# Designing a minibinder against an Acinetobacter junii phosphatase family protein

The target was a protein-tyrosine phosphatase family protein from Acinetobacter junii.

Target sequence: MGFVWLIRGLLAGCPCPGVVRETALDLKYLQDVGITDLVSLTEESFNPDLAAEFGITVSHFPIDDMSVPSLQDTYQFCLFIDQKISHRKSIALHCKAGLGRTGTMLAVYFLWKARLQKTALEAIEYIRSLNYLMIQSEQQIDFLYDFSIFLEKHIDSNVLVSKA

Starting binder: MSSSSSSSSSSKIILIKIINKLLQILRERYAKFRKENKGDPEKVKKYRSIFDEKEIILRKIREKVLEL

A model of the two together, with the target as the first chain:
């Protein structure tokens, strides 16, 4: 099946609809589990008209296969997911198999929500505990370490001290 | 902080700043090492393991200081 919740009811990862079963059956499954938004990580977006037949809105965040987005685009991705969740949307990220790019971007959001409480290693281990095949290339691993460092620079350590 | 905090609170702030600086230095050294050794994945992998152990220790110390 390939569907996993990172945050139950709010954020999940899955294969491209149509890879596991017929596209309509996969979209029906996403609808039935409460997904309202599909974020397409593939070079070409999933068909938004077809997803709309199942009440699913498609957004496109293209990442080349086995590659990584820029840190700036990743920051915008996290803000986008935050915004959707704040409006009570339920989001599934997909790539082709739901492993490399999907697993990487789930780990990205895990680090984002952890606000310096988790390391890149801990994020990778958690995502792989959901599906051990997730996060497939050394480039994707290196990117997660880079994103963790990027977050340190954008979340002022003095803010953590002042709130204590 | 000096106007409204105890010396214990001031010591906590100083310790957190030191730990955060050490984490910053550790992460910058890892990024530099990875870039300089891109052609030797096994060397980078060994260094990453050492980096991961040190990062976790510093983060745990920070958590303990924040709880004080």
């Amino acid at each position: 099946m390939g569907f996993v919740w990172l945050i139950r009811g709010l954020l999940a990862g899955c294969p491209c609809p149509g890879v596991v079963r017929e596209t309509a059956l996969d979209l029906k499954y996403l609808q039935d589990v409460g997904i309202t938004d599909l974020v397409s990580l593939t070079e070409e977006s999933f068909n938004p008209d077809l997803a709309a037949e199942f009440g699913i809105t498609v957004s496109h965040f293209p990442i080349d296969d086995m590659s990584v987005p820029s840190l700036q685009d990743t920051y915008q991705f996290c803000l986008f997911i935050d915004q959707k969740i704040s409006h009570r949307k339920s989001i599934a990220l997909h790539c082709k198999a739901g492993l490399g790019r999907t697993g990487t971007m789930l780990a990205v959001y895990f680090l984002w929500k952890a606000r310096l409480q988790k390391t890149a290693l801990e994020a990778i281990e958690y995502i792989r505990s959901l599906n051990y095949l997730m996060i497939q290339s050394e480039q994707q691993i290196d990117f997660l370490y880079d994103f963790s460092i990027f977050l340190e620079k954008h979340i002022d350590s003095n803010v953590l001290v002042s709130k204590a | 902080m000096s106007s409204s905090s105890s010396s214990s609170s001031s010591s906590k702030i100083i310790l957190i700043k030191i730990i955060n600086k050490l984490l910053q230095i550790l992460r910058e050294r890892y990024a530099k090492f990875r870039k300089e050794n891109k052609g030797d994945p096994e060397k980078v992998k060994k260094y990453r393991s050492i980096f991961d152990e040190k990062e976790i220790i510093l983060r745990k110390i920070r958590e303990k200081v924040l709880e004080l």

Every structure and every effect on binding described here was computed, and none was measured.

## 1. R34->L

Let's begin in the binder's first helix, with R34->L. The arginine lay against the target's D142 and formed salt bridges with both D142 and D146.

This replacement was expected to reduce affinity sharply, so the starting design remained the baseline. The mutant could not be placed reliably on the target. Leucine has no charge to offer two carboxylates, and the loss of that pairing was the likely cause.

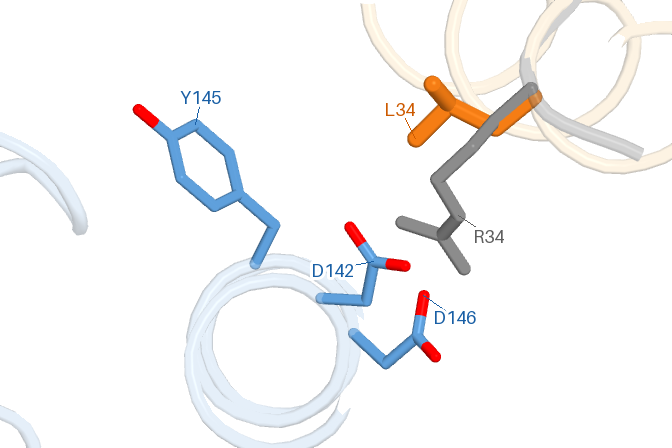
R34->L, overlaid on the earlier design's pose near the target's D142, Y145 and D146, with the old side chain gray, the new one orange and target residues blue. The close-ups each come from a single predicted structure, whose polar contacts are dashed; the text follows the consensus of the predictions, so the two can differ.

## 2. N20->S

Earlier in the same helix came N20->S. The asparagine only grazed the target's E152 and S157.

Here a large enhancement of affinity was expected, and the mutant became the baseline. Serine kept both light contacts and also brushed the target's L160, while the binder's E28 gained a salt bridge to the target's K153. Perhaps the smaller side chain let the helix settle more favorably, though such modest changes hardly explained the size of the gain.

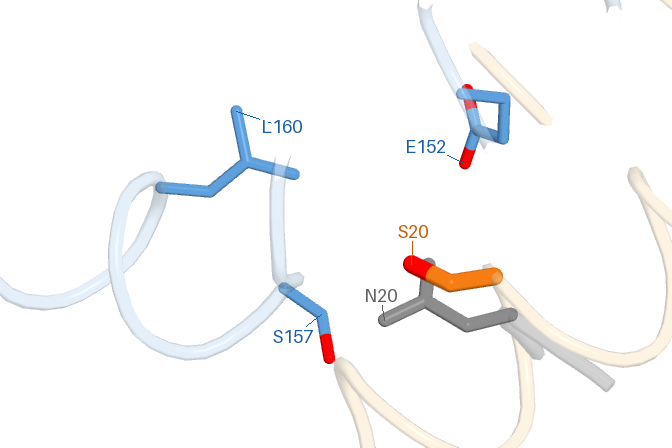
N20->S beside the target's E152, S157 and L160.

## 3. R59->V

Now to the binder's second helix, and R59->V. This arginine ran along the target's Q117, K118 and T119 loop, hydrogen-bonding to the Q117 backbone and forming a salt bridge with E122.

The replacement was expected to enhance affinity and was carried forward. Valine gave up both polar bonds but still rested on Q117 and T119. The binder's L66 gained contact with the target's A164, although the binder's K60 came close to the target's similarly charged K118. A compact, uncharged side chain may simply have fitted this loop better.

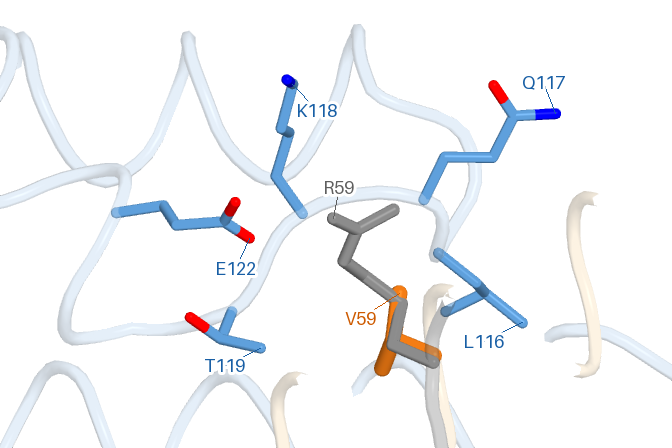
R59->V with the target's L116, Q117, K118, T119 and E122.

## 4. P41->Q

Near the start of the second helix, P41->Q replaced a proline that had no lasting contact with the target.

Affinity was expected to stay about the same, and the baseline was kept. Glutamine just reached the target's E138, probably too lightly to matter.

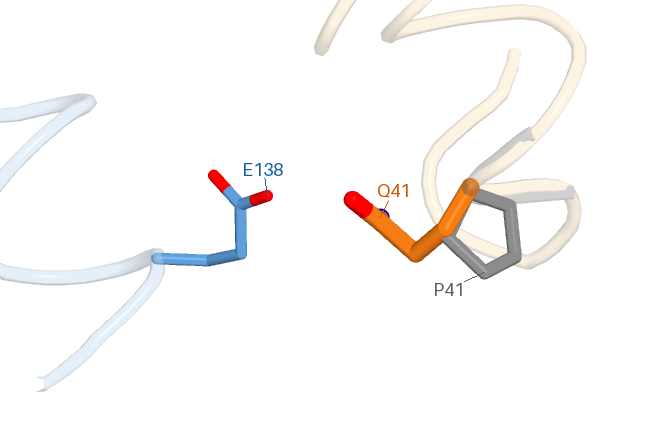
P41->Q near the target's E138.

## 5. K12->L

Back in the first helix, K12->L changed a lysine that brushed the target's V161.

No real change in affinity was expected, so the baseline stood. You might imagine leucine pairing well with valine, but it made no steady contact at all. The position seemed too peripheral to use a hydrophobic side chain.

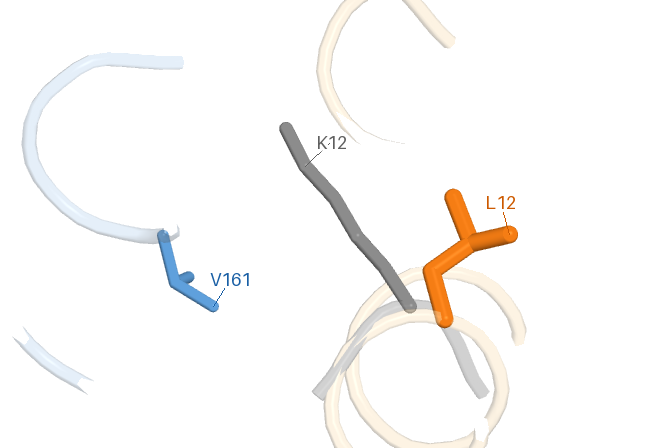
K12->L near the target's V161.

## 6. Y30->F

With Y30->F, a single hydroxyl was removed from a first-helix ring that leaned on the target's Y145.

The expected affinity hardly moved, and the replacement was set aside. Phenylalanine maintained the contact, suggesting that the hydroxyl contributed little. The binder's R34 also lost its salt bridge to the target's D142, so that one bridge appeared dispensable, even though replacing the whole arginine had been costly.

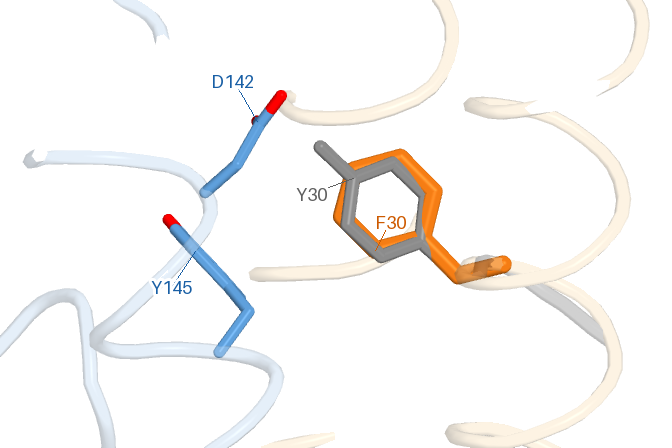
Y30->F with the target's D142 and Y145.

## 7. R62->D

Consider R62->D, late in the second helix. In the baseline, this arginine tied together three parts of the target: a hydrogen bond to the L116 backbone, a salt bridge to E152 and contact with L160.

A steep reduction in affinity was expected, and arginine stayed. No trustworthy bound arrangement emerged. Aspartate is short, cannot donate that hydrogen bond and carries the same charge as E152, so it probably failed at several jobs at once.

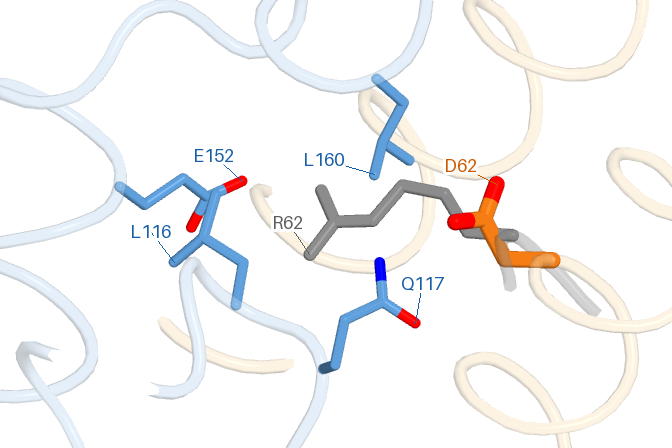
R62->D among the target's L116, Q117, E152 and L160.

## 8. I13->L, Q24->E and I56->L

This mutant combined I13->L and Q24->E in the first helix with I56->L in the second. I13 touched the target's V161, Q24 had no regular partner, and I56 sat against the target's T119 and E122.

Together they were expected to leave affinity essentially unchanged, and none was retained. Both leucines reproduced the isoleucines' contacts, while E24 stayed unengaged. The two nonpolar sites apparently tolerated a change in branching.

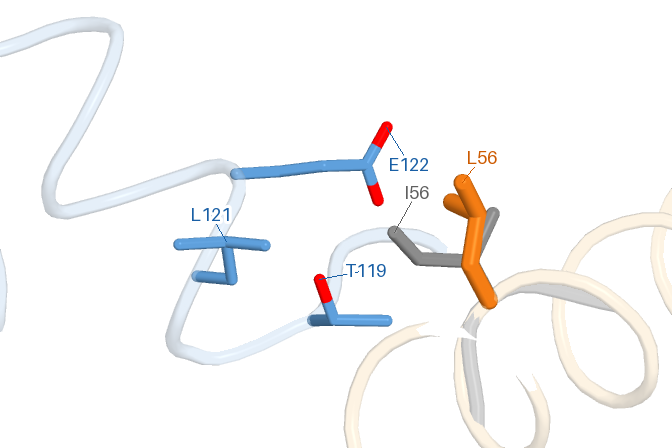
I56->L with the target's T119, L121 and E122.

## 9. S20->A, R27->K and D52->L

Here S20->A and R27->K in the first helix accompanied D52->L in the second. S20 lightly touched the target's E152 and S157, and R27 lay on its I149 and formed a salt bridge with E152. D52 contacted the target's L121 and Y145, hydrogen-bonding to the tyrosine.

The combination was expected to reduce affinity greatly and was dropped. Its position on the target was too uncertain to read contacts from. Leucine could not have kept the hydrogen bond, and lysine offers fewer bonding directions than arginine, but the blame could not be assigned to any one replacement.

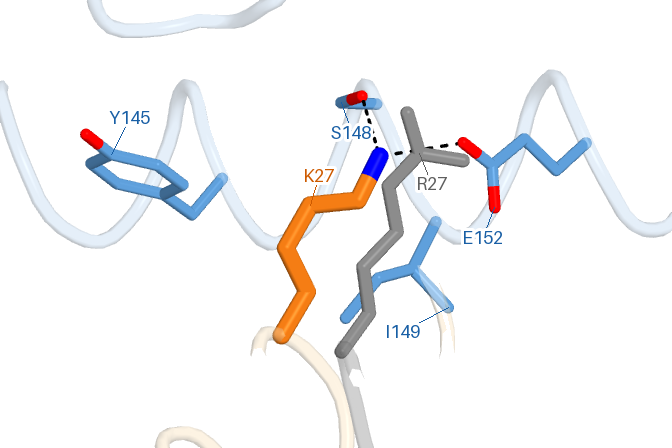
R27->K with the target's Y145, S148, I149 and E152.

## 10. D52->E, E63->D and L66->I

Next came three conservative replacements in the second helix: D52->E, E63->D and L66->I. On the target, D52 touched L121 and hydrogen-bonded to Y145, E63 skimmed Q117, and L66 met L160, V161 and A164.

Expected affinity fell a long way, and the baseline held. Yet E52 kept the aspartate's interactions, D63 sat more firmly on Q117, and I66 merely exchanged V161 for the target's K163. These contacts did not explain the loss.

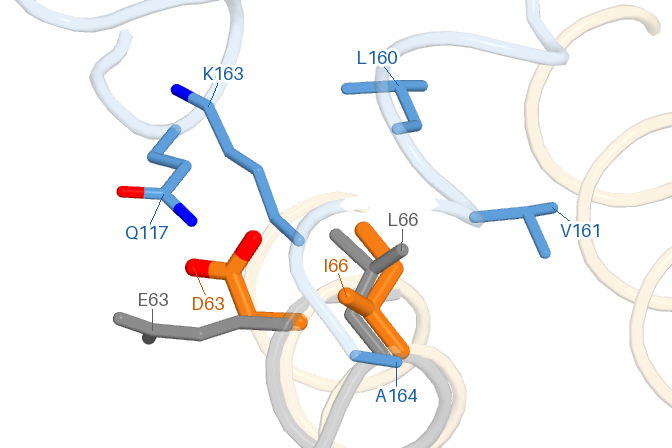
L66->I and E63->D with the target's Q117, L160, V161, K163 and A164.

## 11. F51->Y, D52->N and V59->K

Staying in that helix, we had F51->Y, D52->N and V59->K. F51 and D52 both touched the target's Y145, with D52 also hydrogen-bonding to it and contacting L121. V59 rested on the target's Q117 and T119.

This mutant was expected to reduce affinity substantially and was not adopted. Y51 and N52 preserved the old contacts, while K59 hydrogen-bonded to the Q117 backbone and lay against the target's K118 and T119. The binder's K45 gained a salt bridge to the target's E138, but the binder's E28 lost its bridge to K153. A long, positive residue at 59 may have been unfavorable, as arginine had seemed, although the other two replacements could also have contributed.

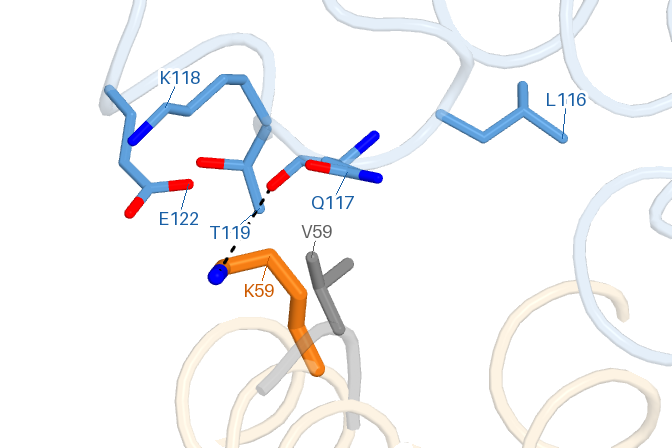
V59->K with the target's L116, Q117, K118, T119 and E122.

## 12. L66->Y

Near the binder's C-terminus, L66->Y enlarged a side chain that nestled against the target's L160, V161 and A164.

Little difference in affinity was expected, and leucine was kept. Tyrosine found no stable partner, and the binder's I16 lost contact with V161 too. Since that cost so little, this end of the interface probably carried only a small share of the load.

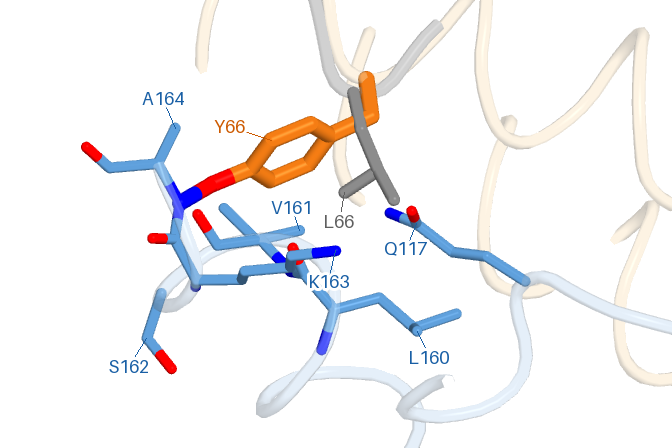
L66->Y near the target's Q117 and residues L160 through A164.

## 13. Q24->I, P41->Q and E55->D

This mutant paired Q24->I in the first helix with P41->Q and E55->D in the second. Neither Q24 nor P41 engaged the target consistently, while E55 lay against its T119.

The set was expected to enhance affinity, and all three entered the baseline. I24 now lay against the target's E152 and K153, whose side chains have nonpolar stems. Q41 grazed the target's E138, and D55 kept T119. Around position 24, the binder's L23 reached E152, its E28 met the target's I149, and its R27 hydrogen-bonded to the target's S148 backbone.

Closer seating of the first helix was a plausible reason, and P41->Q alone had done little earlier. Still, the contributions of I24 and D55 were not separated.

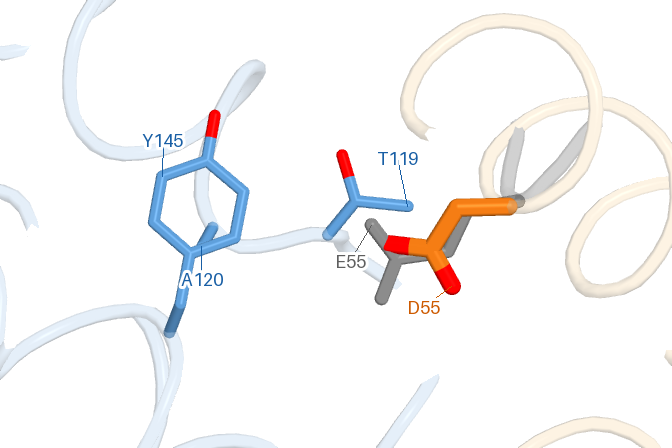
E55->D with the target's T119, A120 and Y145.

## 14. D55->Q

Then D55->Q changed that newly installed aspartate, which rested on the target's T119.

A reduction in affinity was expected, so aspartate remained. Glutamine still touched T119, but the binder's I56 lost the target's E122, and the binder's V59 lost T119. Gains elsewhere, including a hydrogen bond from the binder's S20 to the target's E152, did not compensate. The longer, neutral side chain may have disturbed how its neighbors met the loop.

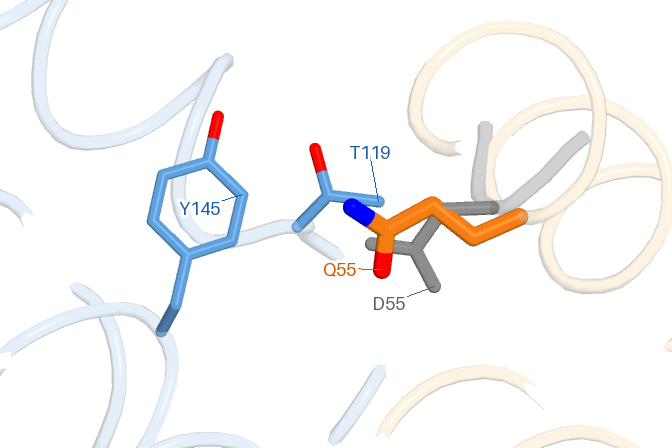
D55->Q with the target's T119 and Y145.

## 15. K12->N, R27->E and K60->L

Three positive charges were removed by K12->N and R27->E in the first helix and K60->L in the second. On the target, K12 brushed V161 and K60 formed a salt bridge with E122. R27 touched I149, hydrogen-bonded to the S148 backbone and paired with E152.

Affinity was expected to drop heavily, and the baseline was unchanged. The prediction gave no dependable binding geometry. Putting glutamate opposite E152 was the obvious suspect, but the E122 bridge was forfeited too, and neither effect was isolated.

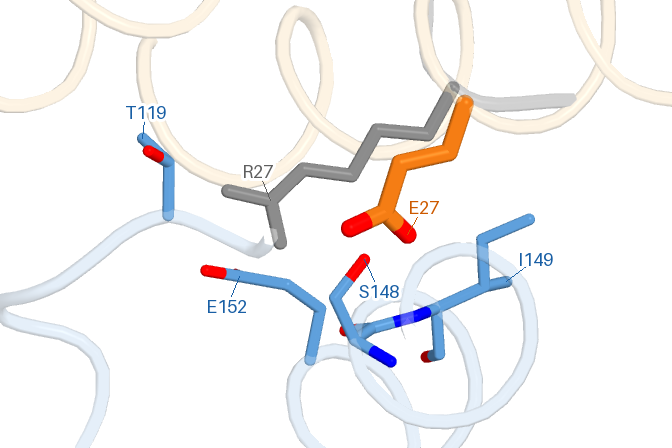
R27->E, overlaid on the earlier design's pose near the target's T119, S148, I149 and E152.

## 16. S4->L

In the binder's serine-rich N-terminal stretch, S4->L altered a residue with no persistent target contact.

It was expected to have essentially no effect on affinity and was left out. Leucine found no partner either, presumably because it was too far from the target.

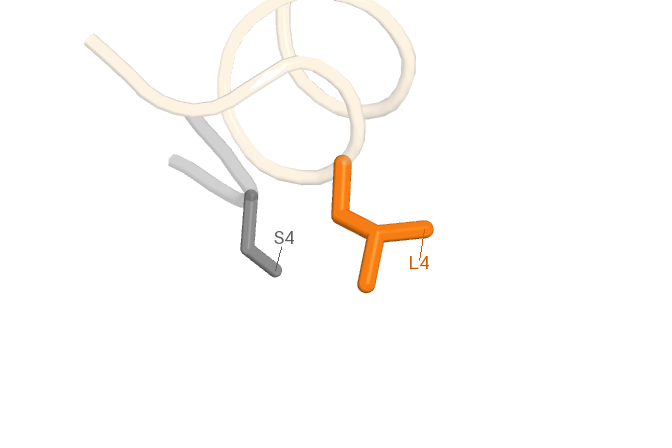
S4->L, with no target residue close enough to be drawn.

## 17. E63->P

What about a proline late in the second helix? E63->P replaced a glutamate lying against the target's Q117.

The expected affinity was comparable to that of the baseline, which was retained. Proline made no steady contact, and the binder's I13, I56 and L66 each lost one, while its V59 gained the target's K118. Proline usually disrupts helices, but a distortion so near the chain's end may have been affordable.

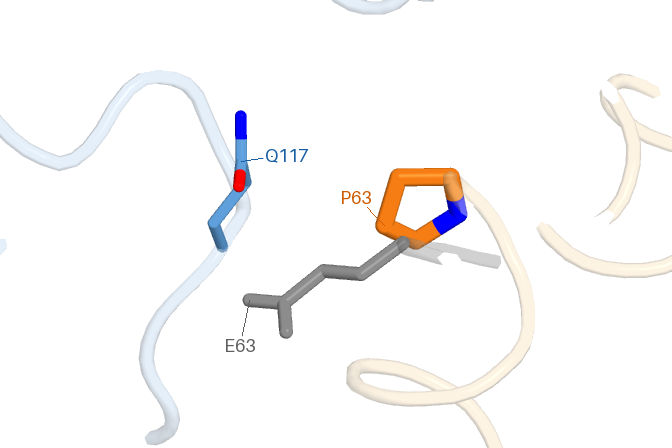
E63->P near the target's Q117.

## 18. R48->L

Earlier in the second helix, R48->L removed an arginine that formed salt bridges with the target's E138 and D142 and leaned on Y145.

For this mutant, affinity was expected to hold roughly level, and the baseline stayed. Leucine lost both bridges but kept Y145. The binder's Q41 gained a hydrogen bond to E138, and its R62 gained contact with the target's L116, perhaps offsetting the loss. Compare R34->L: the same replacement beside the same acidic patch had a very different predicted cost.

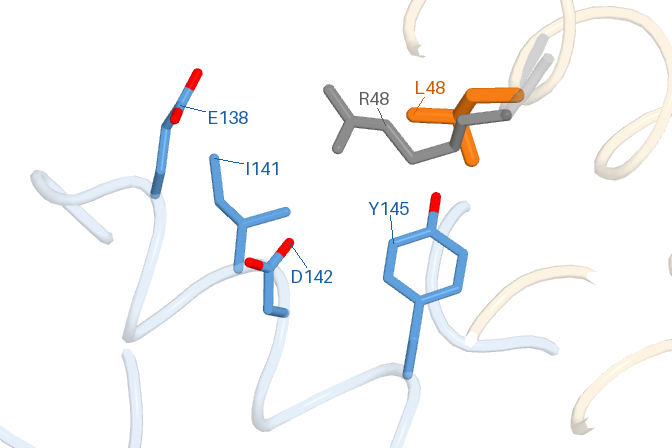
R48->L with the target's E138, I141, D142 and Y145.

## 19. Y30->F, F51->L and V59->D

Here Y30->F in the first helix joined F51->L and V59->D in the second. Both aromatic residues touched the target's Y145, and V59 lay on its Q117 and T119.

These replacements were expected to reduce affinity and were not kept. F30 and L51 still met Y145. D59 kept T119 but lost Q117 and sat near the target's negatively charged E122. The binder's I56, R62 and E63 each lost a contact, despite some gains elsewhere. Charge repulsion was a reasonable explanation, especially as Y30->F alone had been neutral earlier, but F51->L could have shared responsibility.

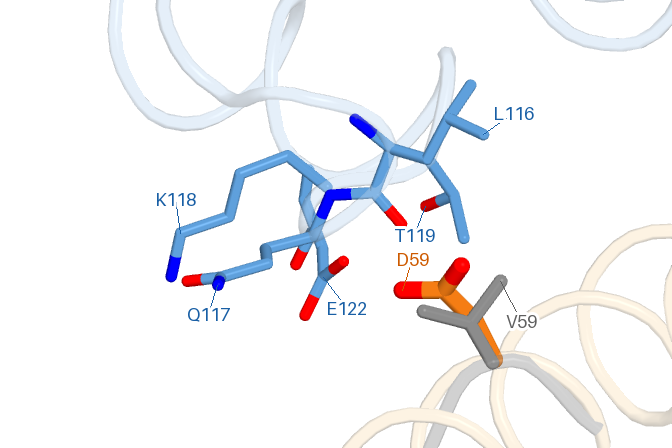
V59->D with the target's L116, Q117, K118, T119 and E122.

## What the predictions favored

The best design was mutant 13, carrying N20->S, Q24->I, P41->Q, E55->D and R59->V. Its modelled interface was confident, and it was expected to enhance affinity greatly over the start.

Final binder: MSSSSSSSSSSKIILIKIISKLLIILRERYAKFRKENKGDQEKVKKYRSIFDEKDIILVKIREKVLEL

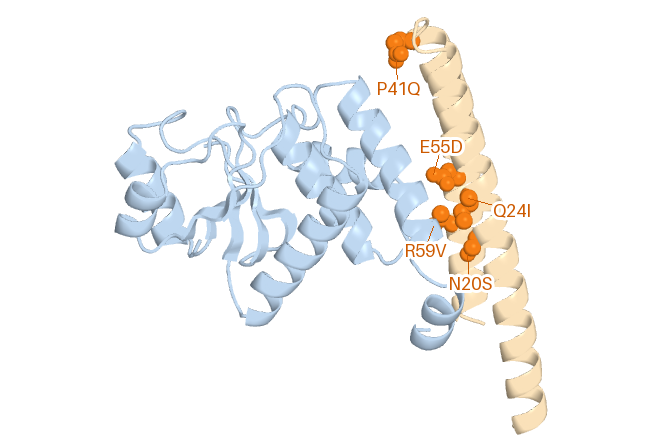
The final complex, with the target pale blue, the binder pale orange and side chains that differ from the start shown as orange spheres.

So what did this target want? Above all, the predictions favored arginine at binder position 34, facing the target's D142 and D146, and at 62, reaching its E152 and L116 backbone. They also supported keeping the binder's R27 opposite E152 and its D52 against the target's Y145. Every mutant that changed either fared much worse, though always with other replacements present.

Compact side chains were favored at three binder positions: serine at 20, near the target's E152 and S157, and valine at 59 and aspartate at 55, both beside its T119. Isoleucine at 24, against the target's E152 and K153, belonged to an improving combination. The rings at binder positions 30 and 51 covered Y145, with no apparent need for a hydroxyl at 30. Binder positions 4, 12, 41, 48, 63 and 66 each tolerated a single replacement without benefit.

The predictions argued against removing the positive charge at 34, placing acids opposite the target's E152 or E122, and using long, positive side chains at 59. They also gave no reason to add hydrophobic residues where the target offered nothing for them to touch.